# Reading a minibinder interface edit by edit: the sunflower reverse transcriptase zinc-binding domain-containing protein

The target is a reverse transcriptase zinc-binding domain-containing protein from Helianthus annuus, the sunflower.

Target sequence: MDMMCCLLCYENYDSHSHLFFECKFSSQVWHMVRQKVGMDTVQPIWGDIVDWLSARVRSKTAANLVTRIAVAATAYVIWQERNARLFKNQLRPPEVISASIFQLIRYKLMGMKLKNTAGV

Starting minibinder: EEEEFFREVLRSLVRLFRILLRPAGGNSSRSLLYALAVAAARAEELFDKLESATSPEEKEKLRKEFERANEEFSAVFLAAFDFFTKYN

The two are predicted to dock like this:
């Protein structure tokens, strides 16, 4: 496991800033997510995203909750895709990864809605 | 110590949940954050061992252990994610 090219784009050495979100692959994925969750004005830089979330962490609005879920889901799914490429040689395109992220976001939101509105 | 890409990524994911779980507080959120950190440290340790391994047999054994450690981190990450959504 020496230093390697990025497993997502194969064009640069891996680095944290490359993975989140300089990489052509991960930047495409984050672009699709950020547009739908209202984070267009936040720079696509991990530190800026995390700072933006931290400033809003106590907000109970649905919009801010969705952004927290979206960042967690995006990080998870990108990490899982990297692991799938590393261990299983299974590659999925950015469009499939984005769809997986939105599906995860929907499942988390549905779970919270059912909890909060238990009964009918 | 030596700063590596893999280590930096795992620690950033742990820090993300440290922020997201901060409003919840309590023993459950602390236990999940601890479990994340422990799982990350185990995966980091196995990454280092894998880089040092020289025999094909040891490399294959360590690679499987490293894969399992990454799966365990992912499982704890999802548990923290589920807890976060229940809190809110």
């Amino acid at each position: 496991m020496d230093m390697m090219c990025c497993l997502l784009c194969y064009e640069n050495y891996d680095s944290h800033s490359h993975l989140f979100f300089e990489c052509k692959f991960s930047s495409q994925v984050w672009h699709m997510v950020r547009q739908k969750v209202g984070m267009d004005t936040v720079q696509p830089i991990w530190g800026d995203i995390v700072d933006w979330l931290s400033a809003r962490v106590r907000s109970k609005t649905a919009a801010n909750l969705v952004t927290r879920i979206a960042v967690a889901a995006t990080a998870y799914v990108i990490w899982q895709e990297r692991n799938a490429r590393l261990f299983k040689n299974q590659l999925r395109p950015p469009e499939v990864i984005s769809a997986s992220i939105f599906q995860l976001i929907r499942y988390k939101l549905m779970g919270m809605k059912l909890k909060n509105t238990a009964g009918v | 110590e030596e700063e590596e890409f893999f280590r930096e990524v795992l620690r950033s994911l742990v820090r993300l949940f440290r922020i997201l779980l901060r409003p919840a507080g309590g023993n459950s959120s602390r236990s999940l954050l601890y479990a994340l950190a422990v799982a990350a440290a185990r995966a980091e340790e196995l990454f280092d061992k894998l880089e040092s391994a020289t025999s094909p047999e040891e490399k294959e054994k360590l690679r499987k252990e490293f894969e399992r450690a990454n799966e365990e981190f992912s499982a704890v990450f999802l548990a923290a994610f589920d807890f976060f959504t229940k809190y809110n």

Every structure here is a computed model, and whether an edit helps, hurts or leaves binding unchanged is likewise a computed judgement, not a measurement.

## Pro23Leu

Problem: Binder Pro23 sits in the loop after helix 1. Does a flexible, greasy leucine serve better there?

Solution: The variant ranks worse than the starting design, which stays the running best. Pro23 packs on target Val57; Leu23 keeps that contact and adds target Arg58. At the far end of the binder, Lys86 loses its backbone hydrogen bond to target Lys115. Proline's rigidity may be worth more to this loop than extra contact.

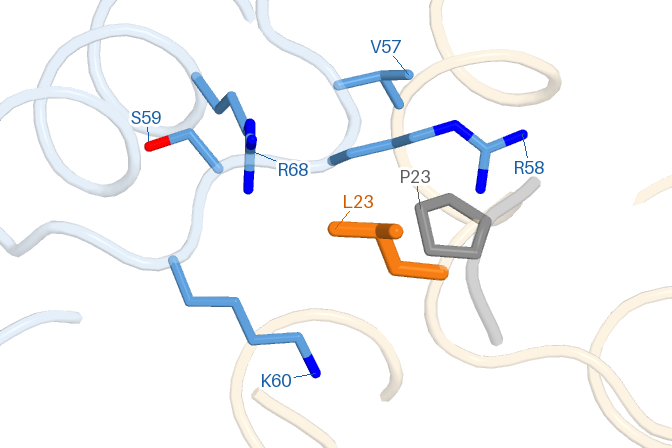
Close-up of Pro23Leu, with the old side chain in gray, the new one in orange and target residues including Val57 and Arg58 in blue. Each close-up shows one of several predicted models, with close polar atoms joined by dashes; the text counts only contacts that most of the models share.

## Pro23Tyr with Glu67Asn

Problem: What if loop residue Pro23 becomes a large aromatic, while Glu67 on helix 3 becomes a neutral asparagine?

Solution: Predicted binding drops sharply, and the starting design is kept. Tyr23 packs on target Val57 and Arg58, where Pro23 reached only Val57. Glu67 packs on target Phe87 and forms a salt bridge with target Lys88; Asn67 only grazes both. Losing a charge that pairs with lysine is a plausible cost, but the two edits came together, so neither can be blamed alone.

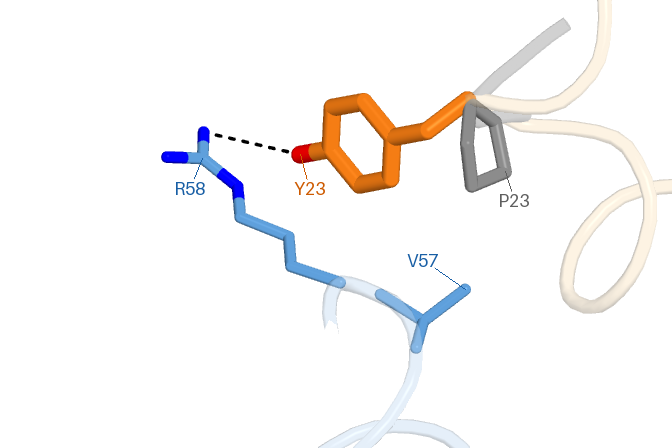
Close-up of Pro23Tyr beside target Val57 and Arg58.

## Phe5Ala

Problem: Phe5 lies near the start of helix 1. How much does the design depend on its aromatic ring?

Solution: Very little, by this prediction: the edit is tolerated, with no clear gain, so the running best is unchanged. Phe5 packs on target Asp14, Ser15, His16, Leu19 and Arg82, while Ala5 has only a slight contact with target Met4. Binder Ser12 also loses its contacts with target His16. Elsewhere, binder Leu13 gains target Phe20, Ile19 gains Val50, and Arg15 forms a salt bridge with Asp51. These may compensate for the smaller side chain.

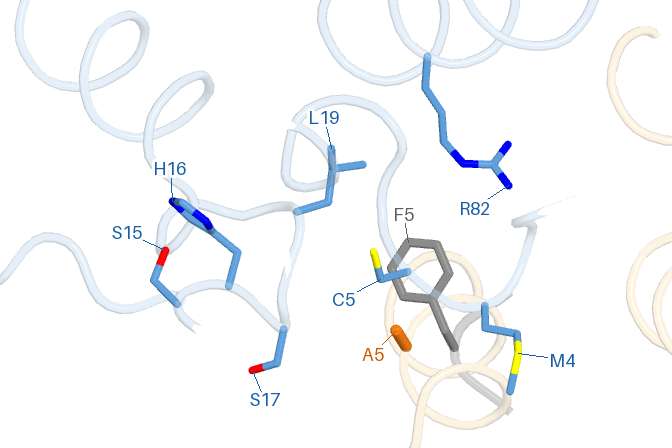
Close-up of Phe5Ala, with target residues including His16, Leu19 and Arg82.

## Glu51Lys

Problem: Glu51, on helix 2, sits near the target's first residue. Does reversing its charge matter?

Solution: The predicted effect is neutral, and the starting design carries on. Glu51 packs on target Met1, whereas Lys51 has no lasting contact with the target. Neighbouring binder Leu50 also lets go of Met1. The likely reading is that this edge contact contributes little.

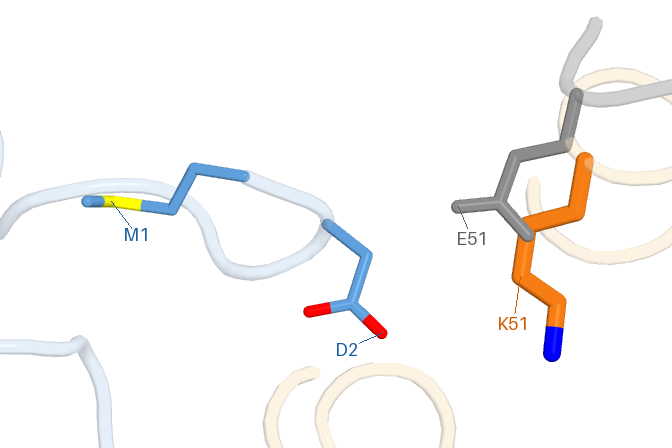
Close-up of Glu51Lys near target Met1 and Asp2.

## Glu51Leu

Problem: At the same helix 2 position, could a hydrophobic side chain make more of target Met1?

Solution: The modelled interface neither improves nor deteriorates noticeably, so the running best stands. Glu51 touches Met1, but Leu51 settles on nothing in the target. Greasy character alone does not secure a contact here, which again suggests a position of little consequence.

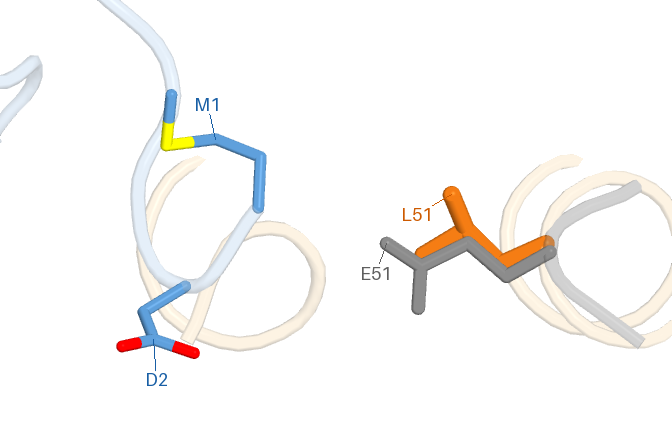
Close-up of Glu51Leu near target Met1 and Asp2.

## Leu16Ile

Problem: Leu16 is in the middle of helix 1. Can isoleucine, equally hydrophobic but branched closer to the backbone, replace it?

Solution: The edit is predicted to be damaging, and Leu16 is retained. Leucine packs on target Trp46, Val71 and Ala72; isoleucine keeps the first two but loses Ala72. Binder Ile19 gains target Val50, yet Leu50 loses Met1 and Arg63 loses its hydrogen bond to the backbone of Leu86. Since the two side chains have similar greasiness, shape is the likelier issue.

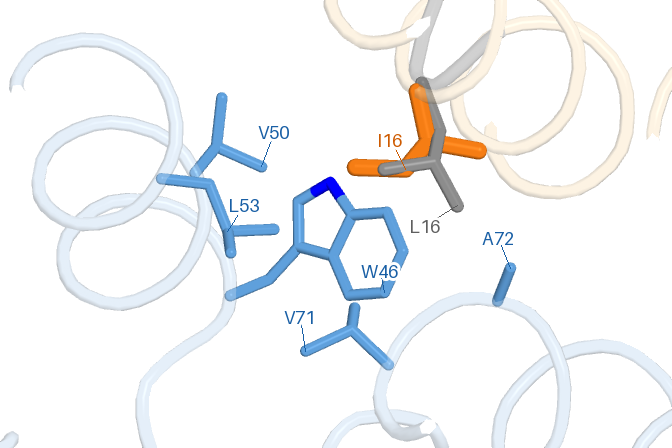
Close-up of Leu16Ile, with target residues including Trp46, Val71 and Ala72.

## Phe84Leu

Problem: Phe84 lies near the end of helix 3. Does this spot need an aromatic ring, or only a hydrophobic side chain?

Solution: The variant ranks level with the starting design, which remains the reference. Phe84 packs on target Arg68, while Leu84 makes only light contact with Arg68 and Ala72. Two distant contacts also go: binder Phe17 with target Ala72, and Leu50 with Met1. A smaller hydrophobic residue appears to be enough here.

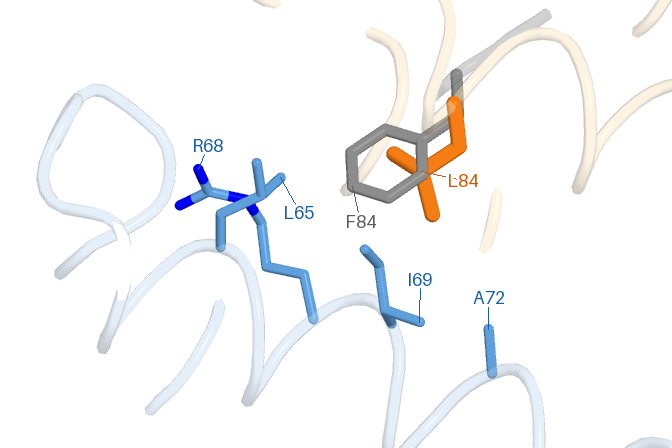
Close-up of Phe84Leu, with target residues including Arg68 and Ala72.

## Tyr87His

Problem: Tyr87 is almost at the end of helix 3. Does swapping it for a smaller, more polar histidine change anything?

Solution: Predicted binding holds steady, and the edit is not carried forward. Tyr87 has just a slight contact with target Lys115, and His87 has none that lasts. Nearby, binder Phe84 gains target Ile69 while Lys86 loses its backbone hydrogen bond to Lys115. With so little contact at the outset, there was probably little to lose.

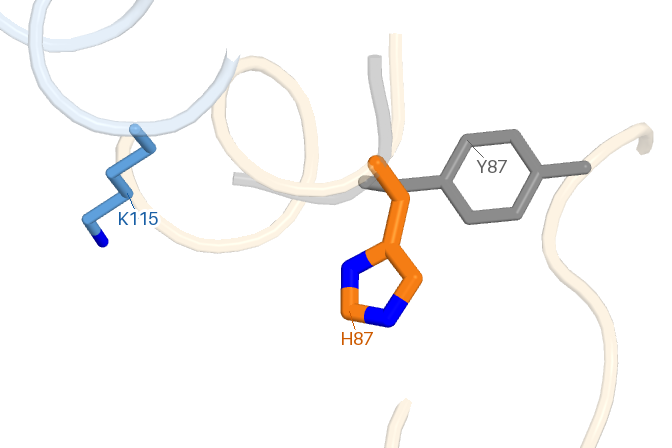
Close-up of Tyr87His beside target Lys115.

## Phe5Tyr with Thr85Trp

Problem: Can Phe5 on helix 1 take a hydroxyl group while Thr85 on helix 3 grows into a bulky tryptophan?

Solution: This pair is predicted to diminish binding severely, so both original residues stay. Tyr5 keeps target Asp14 and Ser15 but loses His16, Leu19 and Arg82. Trp85 retains target Lys108 and Met112 and adds Gly111. Phe5Ala was tolerated despite losing even more at position 5, so those lost contacts alone don't explain the fall. Tryptophan's bulk is a possible cause, though the pair doesn't isolate it.

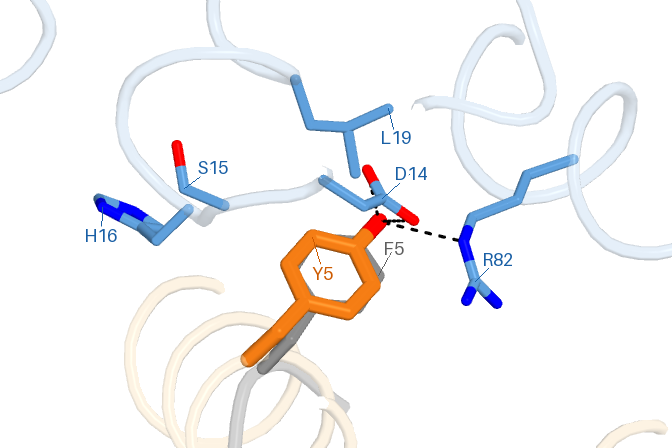
Close-up of Phe5Tyr, with target Asp14, Ser15, His16, Leu19 and Arg82.

## Glu51Gln

Problem: Returning to helix 2, what happens when Glu51 loses its charge but keeps nearly the same size?

Solution: Nothing appreciable: the variant is predicted to bind about as well as the starting design, which is kept. Glu51's packing on target Met1 fades to a slight touch with Gln51. Alongside the lysine and leucine variants, this suggests that neither charge nor greasiness at this position matters much.

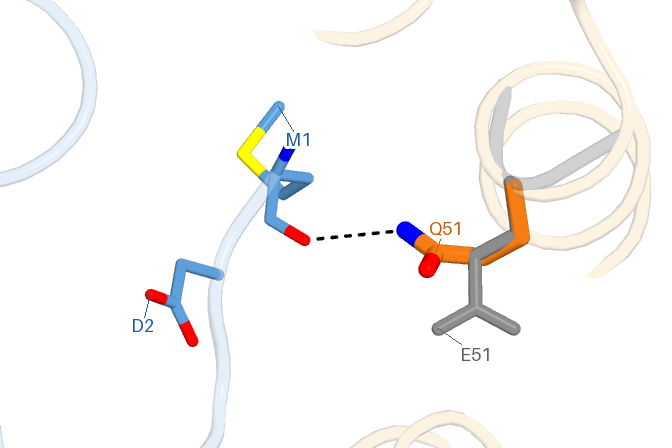
Close-up of Glu51Gln near target Met1 and Asp2.

## Leu16Val with Thr85Gln

Problem: Can helix 1 accept a shorter valine at position 16 while helix 3 carries a longer, polar glutamine at 85?

Solution: The modelled interface deteriorates badly, and neither edit is adopted. Val16 keeps target Trp46 and Ala72 but loses Val71. Gln85 gives up target Lys108, keeps Met112, and gains packing on Gly111 plus a hydrogen bond to its backbone. Valine's smaller size may leave the greasy patch less well filled, but the share owed to each edit is unknown.

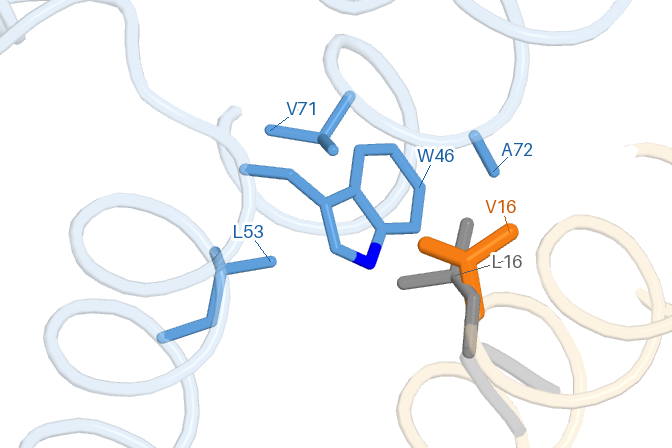
Close-up of Leu16Val, with target residues including Trp46, Val71 and Ala72.

## Arg22Ile with Asn70Thr

Problem: Arg22 begins the loop after helix 1, and Asn70 sits on helix 3. Can the first trade charge for grease while the second becomes threonine?

Solution: Together they are predicted to be tolerated, without displacing the running best. Arg22 only brushes target Ser54 and Val57, whereas Ile22 packs on Val57, as Ile19 now does too. Thr70 keeps Asn70's packing on target Phe87. The added hydrophobic contact brings no visible benefit, and the contacts don't explain why.

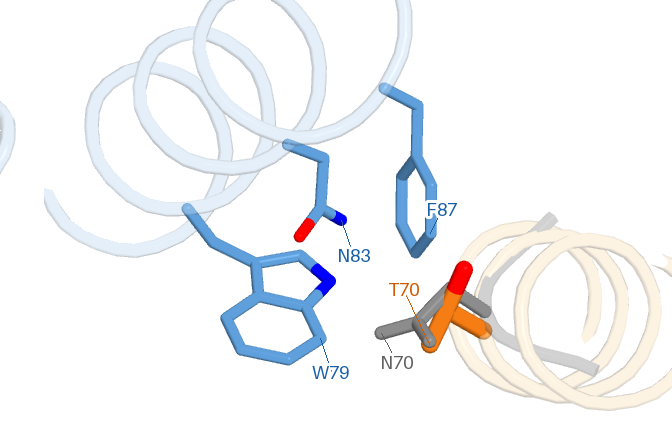
Close-up of Asn70Thr, with target Trp79, Asn83 and Phe87.

## Ile19Leu with Phe77Gln

Problem: What if Ile19 on helix 1 becomes leucine and Phe77 on helix 3 becomes polar glutamine?

Solution: The predicted effect is positive, and this variant becomes the running best. Ile19 packs on target Ser54 alone; Leu19 reaches Leu53, Ser54 and Val57, and its backbone hydrogen-bonds to Arg68. Gln77 still packs on target Tyr76, as Phe77 did. Leucine's broader hydrophobic contact is a reasonable explanation, but the gain belongs to the pair, since neither edit was isolated.

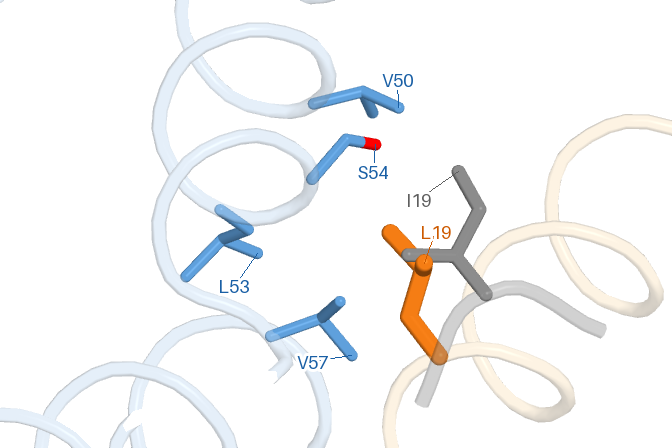
Close-up of Ile19Leu, with target Val50, Leu53, Ser54 and Val57.

## Asn70Thr

Problem: Now that Leu19 and Gln77 are in place, does threonine at helix 3 position 70 do anything on its own?

Solution: It ranks on a par with the running best, so Asn70 stays. Both side chains pack on target Phe87, and binder Phe47 picks up a contact with Met1. Asparagine and threonine are both small and polar, which fits the unchanged prediction.

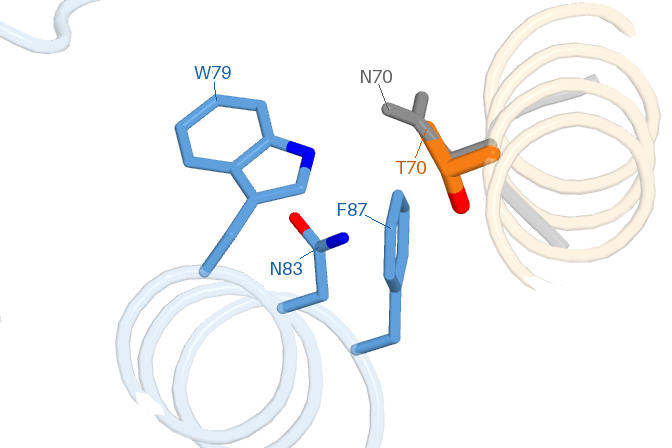
Close-up of Asn70Thr in the updated design, with target Trp79, Asn83 and Phe87.

## Glu2Asn

Problem: Glu2, at the start of helix 1, has an acidic target residue and a basic one nearby. Is its negative charge useful?

Solution: Removing the charge is predicted to be advantageous, and Asn2 joins Leu19 and Gln77 in the new running best. Glu2 packs on target Met3, hydrogen-bonds to the backbone of Met4 and forms a salt bridge with Arg82, but also lies close to like-charged Asp14. Asn2 retains only the Met3 packing. Relief from repulsion by Asp14 may outweigh the lost attractions.

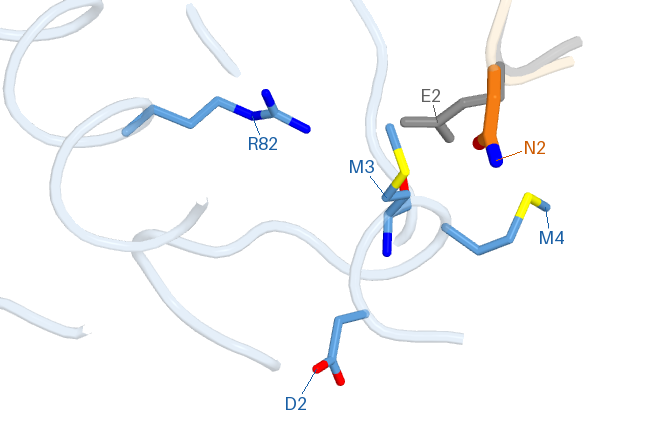
Close-up of Glu2Asn, with target Asp2, Met3, Met4 and Arg82.

## Leu16Phe

Problem: Smaller or reshaped side chains have been tried at position 16 of helix 1. Would a larger aromatic fill the site better?

Solution: The variant ranks worse, so Leu16 remains. Phe16 keeps target Trp46, Val71 and Ala72 and even adds Leu53. Around it, however, binder Ser12 loses Trp46, Phe17 loses Ala72 and Leu19 loses Leu53. The larger ring probably crowds its neighbours, gaining its own contact at their expense.

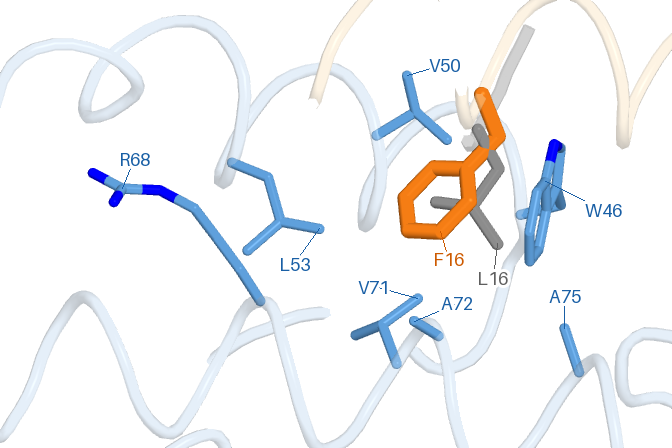
Close-up of Leu16Phe, with target residues including Trp46, Leu53, Val71 and Ala72.

## Asn88Arg

Problem: Asn88 is the binder's last residue, just beyond helix 3. Could a long, positively charged arginine find a partner there?

Solution: The predicted effect is negative, and Asn88 is kept. Asn88 packs on target Leu65, but Arg88 holds no steady target contact. Binder Glu71 gains a salt bridge with target Lys88, yet Leu19 and Leu20 lose their backbone hydrogen bonds to Arg68. Arginine's charge finds no partner in the model, which may contribute to the decline.

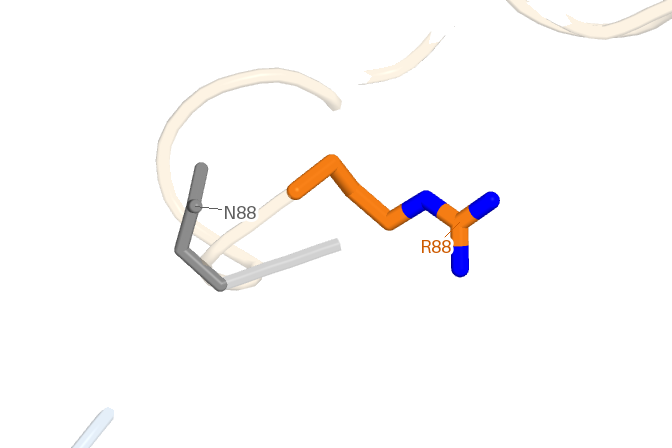
Close-up of Asn88Arg, with the old binder laid onto the new pose and no target residue near enough to be drawn.

## Leu21Tyr with Gln77Glu

Problem: Can Leu21 on helix 1 become a larger aromatic while Gln77 on helix 3 gains a negative charge?

Solution: The pair ranks far worse, leaving the running best intact. Leu21 has only a faint contact with target Arg68, and Tyr21 has none that persists. Glu77 still packs on target Tyr76. The clearer losses are the backbone hydrogen bonds from binder Leu19 and Leu20 to Arg68, and Leu78's packing on Tyr76. The contacts don't show which edit causes them.

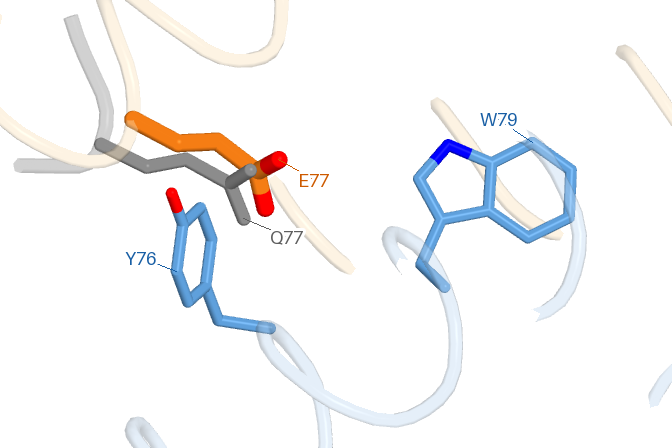
Close-up of Gln77Glu beside target Tyr76 and Trp79.

## The overall best design

The overall best is the starting design with Ile19Leu, Phe77Gln and Glu2Asn. It is predicted to bind far better than the start, and its modelled interface is confident.

Final minibinder: ENEEFFREVLRSLVRLFRLLLRPAGGNSSRSLLYALAVAAARAEELFDKLESATSPEEKEKLRKEFERANEEFSAVQLAAFDFFTKYN

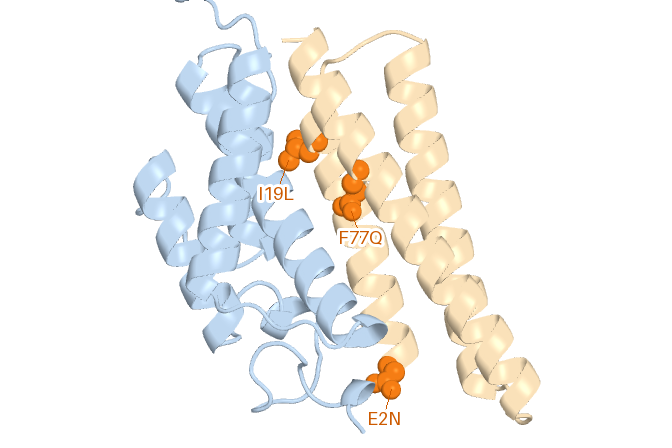
The whole final complex, with the target in pale blue, the binder in pale orange and the side chains that differ from the start as orange spheres.

## What this target wants from a binder

The predictions favor a hydrophobic face on helix 1. Leucine at 16 suits the patch formed by target Trp46, Val71 and Ala72: isoleucine and phenylalanine both rank worse, as does valine when paired with Thr85Gln. Leucine at 19 reaches target Leu53, Ser54 and Val57, although its benefit was seen only alongside Phe77Gln. Phe6, Val9, Leu10 and Leu13 gather around target Trp79, but were never edited.

Charge needs to match its surroundings. Neutral asparagine is favored over glutamate at position 2, near target Asp14. On helix 3, Glu67 and Asp82 pair with target Lys88 and Lys108, making acidic residues sensible there; only Glu67 was tested, and only in a pair.

Keep proline at 23, and be wary of replacing Thr85, since both of its replacements belonged to pairs that ranked far worse. Asn88 is preferred to arginine. At 77, glutamine belongs to the best design, while the doubt over glutamate remains tied to Leu21Tyr.

Positions 51, 70, 84 and 87 tolerate the substitutions tried, and Phe5 tolerates alanine, so they offer room for other needs. The broader caution is to avoid judging an edit by its own new contacts: Leu23 and Phe16 each gain one, yet both variants are predicted to bind less well.